Student: The target is a macro domain-containing protein from an Anaerolineae bacterium.

Target sequence: METSLNHVTLKLIQGNLTELVVDAIVNSTTTDFDLTLGTGEQILRKGGMSIRAAVQQHIPGEEGQSVLTTAGNLPSRYVIHAVGPRMGSGNERGKLASAVWNTLKLAVQHQLASIAFPPISIGALGYPVEGCATVMAQKIVDFTFEDTVPLKTIIVCLETASTFHIFEQAFRREVETARADAP

Starting minibinder: MRKGMTPEEEEQLIRYAKRRLKEAIADGSLETDPSVREFLVRAHRYLAGEDPDMREGVRYLLSLP

Co-folded model of the target and the binder:
Amino acid sequence: METSLNHVTLKLIQGNLTELVVDAIVNSTTTDFDLTLGTGEQILRKGGMSIRAAVQQHIPGEEGQSVLTTAGNLPSRYVIHAVGPRMGSGNERGKLASAVWNTLKLAVQHQLASIAFPPISIGALGYPVEGCATVMAQKIVDFTFEDTVPLKTIIVCLETASTFHIFEQAFRREVETARADAP
Amino acid sequence: MRKGMTPEEEEQLIRYAKRRLKEAIADGSLETDPSVREFLVRAHRYLAGEDPDMREGVRYLLSLP
């Protein structure tokens, strides 16, 4: 899926987040900024110890928080570490929304032209995939109405075809909703 | 909010903001998600050129055609 809304290119791809050539990739992480599992392990292994050194200064994190660090040896310029909610922690929808929103604000604040998200808080943190897709689509579409310059491209990168399909349906629905009020 | 929106873009913003407000009231996110409030206040401020008072922003958006 690739479309334009409010001068921003929204793009969904199936692939490996850590291989993308973008200004920042987003790391879905925890309040201890753990880099030993999943995408975090790949970021540490491929990007190097400078990333862990940079993010350790922010421990403890807070659910909904985002921090920007060097990307080390990754093809991206930066990593934005988004602390998503753990299911059971309370206000999980609001915290997920805050993590997405604060990440996009950081991208604009640091003059980034492109950013790539994974699904935030799914898997071990327990956020249901369909709910995650809905919240992320809503917040990304909301953000296209903000002053987004110089951010031109927002990518969502999914690893599996199943997750890709769920996210594609949520994004098509939200983009159509945003456009449906035209006369 | 982007400066220099066309009239069509402003109409799209109004309709989108009104729908998002209604959804946010219905699902409770108006109270639980600061980014929803931030978005709606900024939309009101852009469209009305006024101070970002959340209660006035809500009333203003609901009053638009």

Tutor: All structures and outcomes here are computed, not measured, and real binding may differ.

Student: The first replacement is V36I, in the binder's second helix. The starting design has no reliable pose, so Val36's contacts are unknown. Does the mutant gain or lose predicted affinity?

Tutor: It gains greatly and becomes the parent sequence. Ile36 only grazes target Lys139 and Asp142, which hardly explains the gain. Its extra methyl group may steady the binder's own packing.

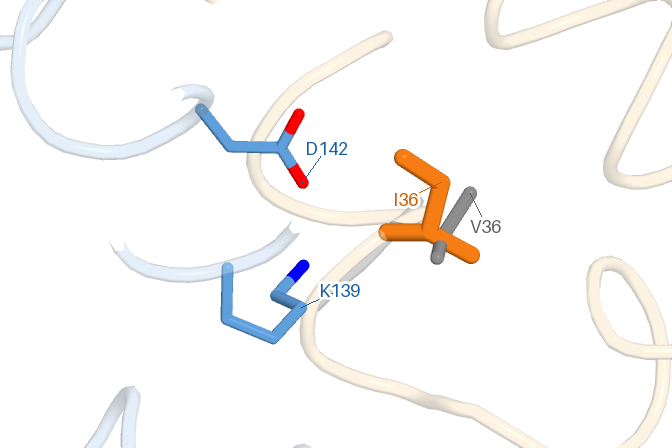
V36I with target Lys139 and Asp142; close-ups show old side chains gray, new ones orange and target residues blue. Each close-up shows one of several predicted models, with close polar atoms joined by dashes; the text follows the consensus of the predictions, so the two can differ.

Student: Gln12, in the first helix, rests on target Phe145 and hydrogen-bonds to Ala178's backbone. Is predicted binding lower or higher after Q12E?

Tutor: Much lower, with no dependable pose. Glutamate cannot donate a hydrogen bond as the amide can, and its charge probably sits poorly beside Phe145.

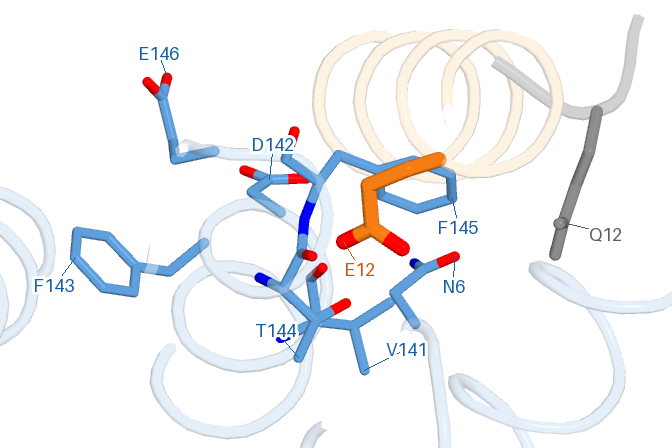
Q12E overlaid on the parent's pose, with target Asn6 and Val141 through Glu146.

Student: Loop residue Arg2 touches target Asn6 and His7, while Phe39, in the second helix, meets target Trp101, Asp142 and Phe145. Where does R2S with F39Y land against the parent sequence?

Tutor: Far below it in predicted binding, and the pose becomes uncertain. Serine may lack reach, or tyrosine's hydroxyl may disturb the aromatic cluster; either could be responsible.

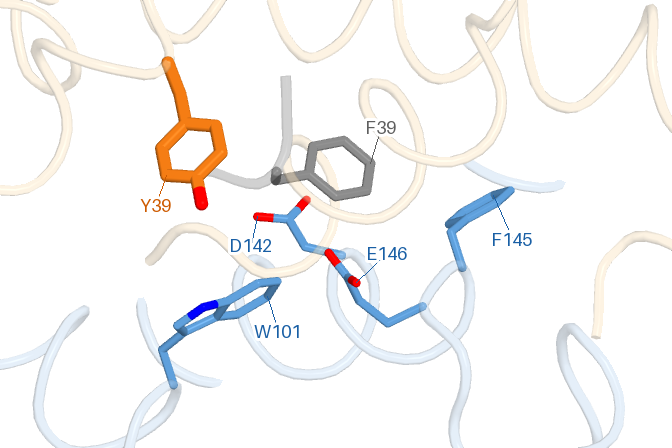
F39Y overlaid on the parent's pose, with target Trp101, Asp142, Phe145 and Glu146.

Student: Ser35, in the second helix, lies against target Trp101 and hydrogen-bonds to Lys139. Does S35A gain or lose modelled affinity?

Tutor: It loses heavily, leaving no clear placement. Alanine lacks the hydroxyl, suggesting that the bond to Lys139 matters.

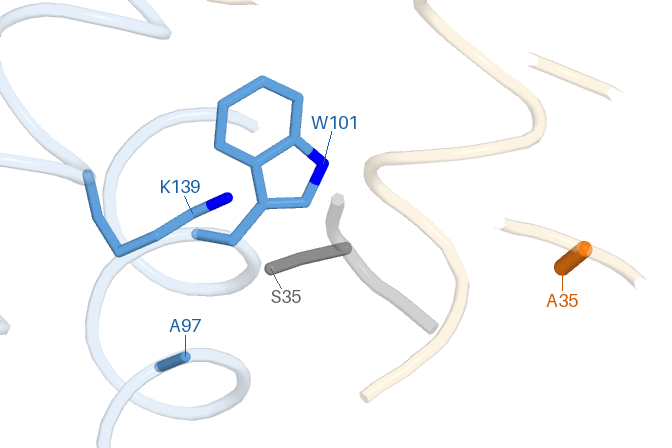
S35A overlaid on the parent's pose, with target Ala97, Trp101 and Lys139.

Student: On the same helix, Glu38 packs against and hydrogen-bonds to target Trp101, and forms a salt bridge with Lys105. Is expected binding lower or higher after E38K?

Tutor: Far lower, without a trustworthy pose. Lysine cannot accept the indole's hydrogen bond and probably repels Lys105.

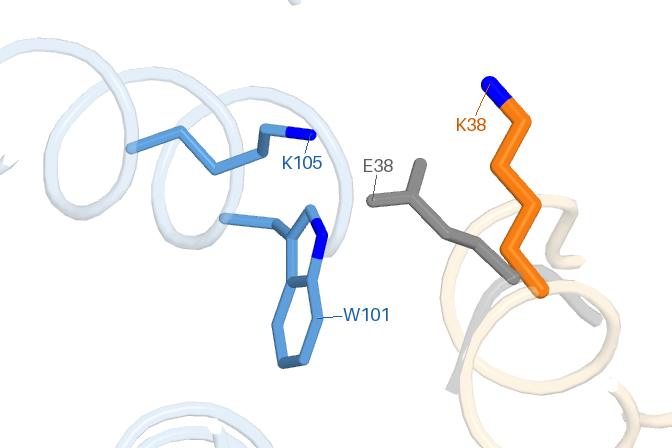
E38K with target Trp101 and Lys105.

Student: Met1, at the binder's tip, touches target Phe145 and Glu146. Where does M1Y land?

Tutor: Far below the parent sequence in predicted binding. Tyr1 keeps both partners, and the first helix adds contacts with target Ala182 and Pro183, so the contacts don't explain the drop.

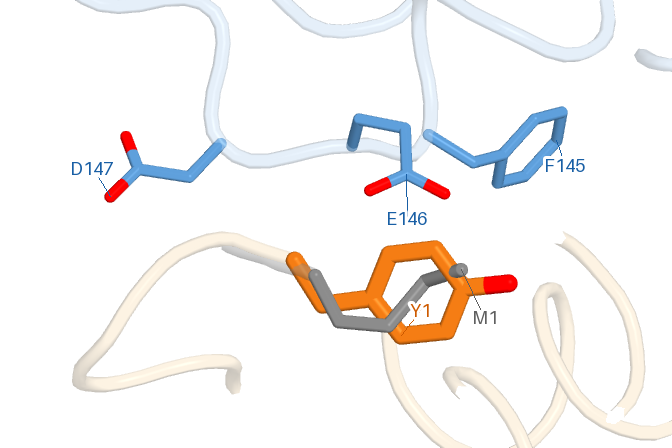
M1Y with target Phe145, Glu146 and Asp147.

Student: In the first helix, Arg15 forms a salt bridge with target Asp181. Arg20 forms one with Asp142, touches Gln138 and lies near the like-charged Lys139. Does R15T with R20T gain or lose predicted affinity?

Tutor: It loses a great deal, and no firm pose emerges. Short, neutral threonines cannot make either bridge, though one loss may matter more than the other.

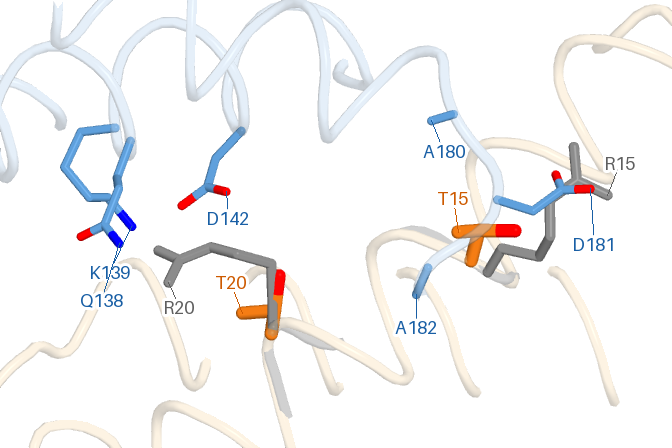
R15T and R20T overlaid on the parent's pose, with target Gln138, Lys139, Asp142 and Asp181.

Student: Take those same bridging arginines. Is computed binding lower or higher after R15K with R20K?

Tutor: Much lower, again with an uncertain pose. Positive charge alone seems insufficient: at least one site may need arginine's reach or its flat, multiply hydrogen-bonding guanidinium group.

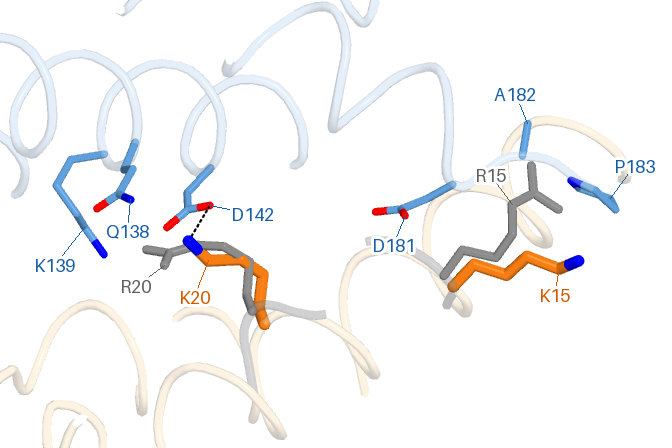
R15K and R20K with target Gln138, Lys139, Asp142 and Asp181.

Student: Asp33, in the loop between the helices, rests on target Gly94. Where does D33M land?

Tutor: Far below the parent sequence in modelled binding, with no settled placement. Methionine may be too long here, or aspartate may help shape the start of the second helix.

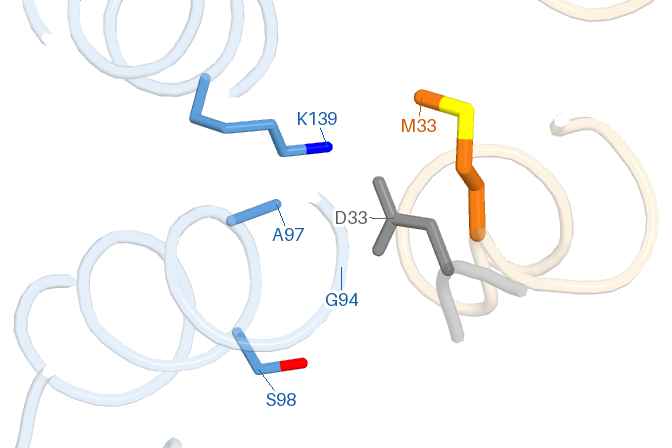
D33M overlaid on the parent's pose, with target Gly94, Ala97, Ser98 and Lys139.

Student: Met5, in the binder's opening loop, just brushes target Phe145. Does M5F gain or lose predicted affinity?

Tutor: It loses sharply. Phe5 also only brushes that ring, and binder Arg42 moves away from the like-charged target Lys105. Neither accounts for the loss.

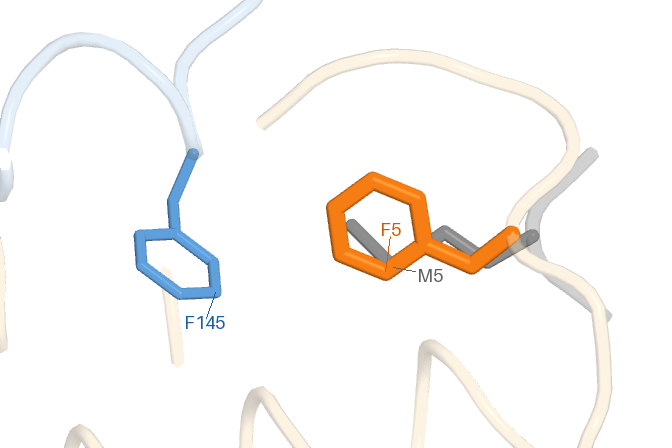
M5F with target Phe145.

Student: Leu13, in the first helix, packs against target Phe145. Is expected binding lower or higher after L13R?

Tutor: Far lower. Arg13 keeps that contact and hydrogen-bonds to Phe145's backbone. The helix gains contacts with target Asp181 and Ala182, but Met1 leaves Phe145 and Arg2 leaves target His7. A charge probably suits this hydrophobic spot poorly.

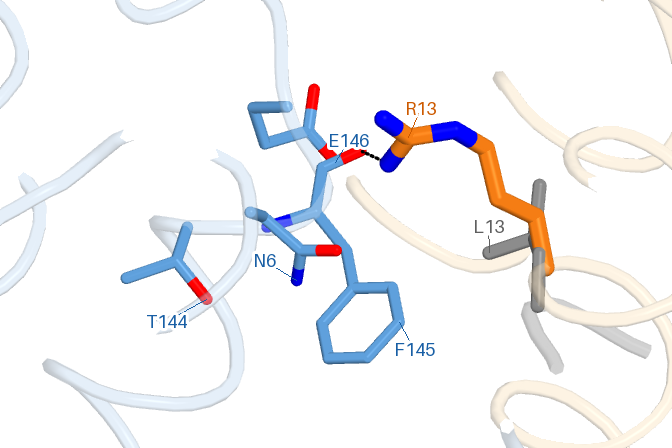
L13R with target Asn6, Thr144, Phe145 and Glu146.

Student: Back to Gln12, which touches target Phe145 and bonds to Ala178's backbone. Where does Q12W land?

Tutor: Above the parent sequence in predicted binding, so it is carried forward. Trp12 retains both interactions and packs against target Leu5, Asn6, Ala178, Asp181, Ala182 and Pro183. Binder Glu11 and Arg15 now reach Pro183, and Arg19 reaches Asp181. The indole probably fills more space while still donating a hydrogen bond, which glutamate cannot.

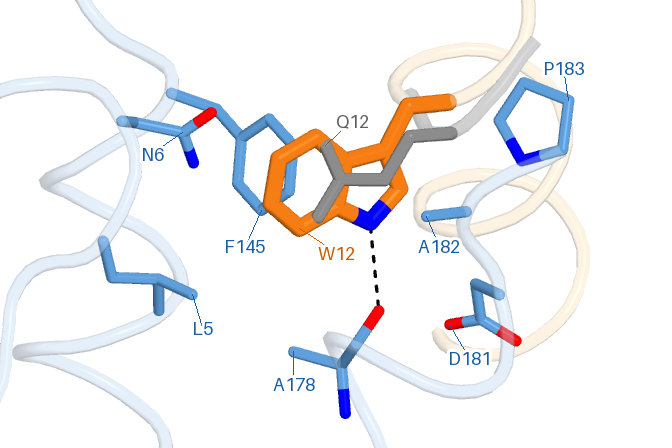
Q12W with target Leu5, Asn6, Phe145, Ala178 and Asp181 through Pro183.

Student: In this parent sequence, Arg2 touches target His7. Does R2K gain or lose modelled affinity?

Tutor: Neither, so Arg2 stays. Lys2 touches target Asn6 and His7 and hydrogen-bonds to Thr148 and the backbones of Asn6 and Thr144 through Glu146. Those extra bonds bring no evident benefit; either long, positive side chain seems to serve.

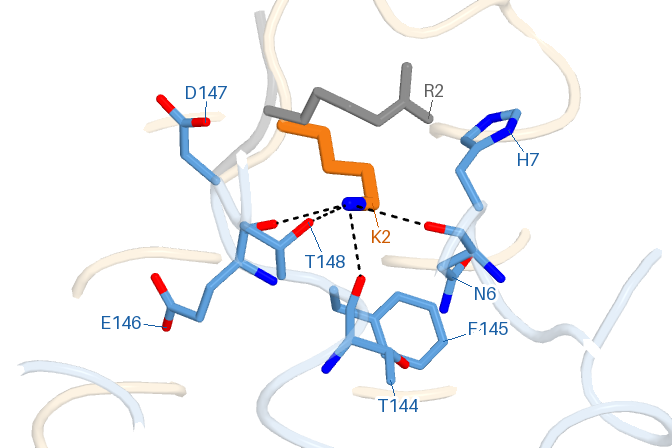
R2K with target Asn6, His7 and Thr144 through Thr148.

Student: With Arg2 on target His7 and Ile36 grazing Lys139 and Asp142, is predicted binding lower or higher after R2T with I36W?

Tutor: Lower. Thr2 has no stable partner, and Trp36 still only skims the same pair. Binder Asp33 trades target Gly94 for a salt bridge with Lys139, while Met1 loses Phe145 and Phe39 loses Asp142. Threonine's shortness or tryptophan's bulk could be responsible.

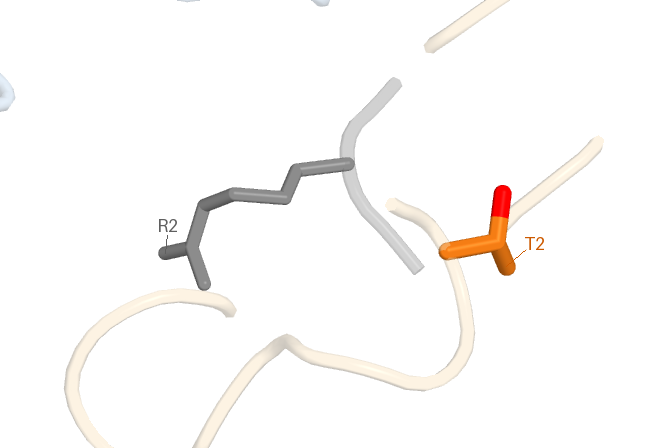
R2T with the parent binder overlaid on the mutant's pose, and no target residue close enough to draw.

Student: Two loop residues now: Thr32 hydrogen-bonds through its backbone to target Asn91, and Leu47 has no lasting target contact. Where does T32S with L47F land?

Tutor: Above the parent sequence in computed binding, and both replacements are kept. Ser32 preserves the bond, and Phe47 stays off the target. Binder Phe39 trades target Asp142 for Glu146, and Met1 leaves Phe145. The benefit may be indirect, and neither replacement can be credited alone.

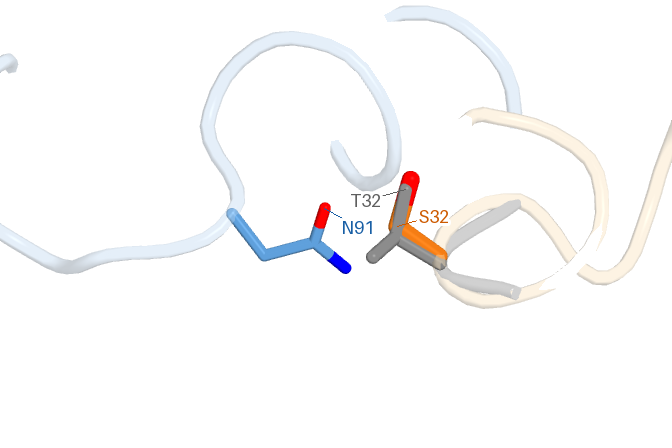
T32S with target Asn91.

Student: Arg42, in the second helix, forms a salt bridge with target Glu146. Does R42Q gain or lose predicted affinity?

Tutor: It loses. Neutral Gln42 scarcely reaches Glu146, binder Phe39 shifts back to Asp142, and Trp12 loses target Pro183. The missing charge pair is the likely cause.

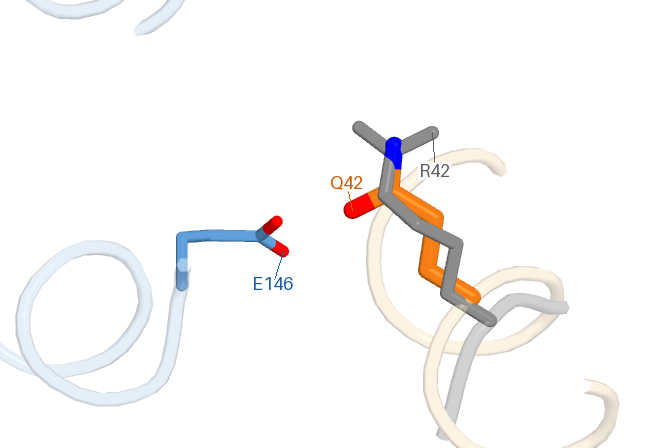
R42Q with target Glu146.

Student: Which design is best overall?

Tutor: The one carrying V36I, Q12W, T32S and L47F. It has a confidently modelled interface and is predicted to bind far better than the start.

Final sequence: MRKGMTPEEEEWLIRYAKRRLKEAIADGSLESDPSIREFLVRAHRYFAGEDPDMREGVRYLLSLP

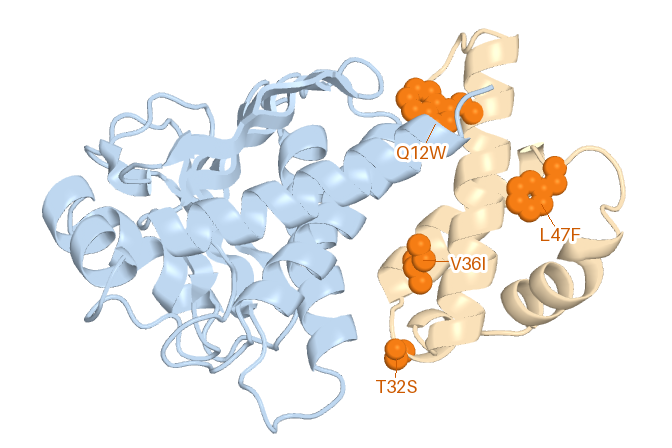
The final complex, with the target pale blue, the binder pale orange and side chains that differ from the start as orange spheres.

Student: What does this target want from a binder?

Tutor: The predictions favor hydrophobic packing around target Phe145, supplied by binder Trp12, Leu13, Tyr16 and Phe39, although Tyr16 is untested and Phe39 is never changed alone. Position 12 does best with a large ring that can donate a hydrogen bond.

Around that core, they favor arginines at binder positions 15 and 20, judged as a pair, and at 42, facing target Asp181, Asp142 and Glu146. They also favor a small hydroxyl at 35 for target Lys139, an acid at 38 for Trp101 and Lys105, aspartate at 33, isoleucine over valine at 36, and arginine or lysine at 2.

They argue against glutamate at 12, arginine at 13, reversing the charge at 38, neutralizing 42, and the aromatic replacements tried at 1 and 5. Extra contacts alone do not guarantee better predicted binding.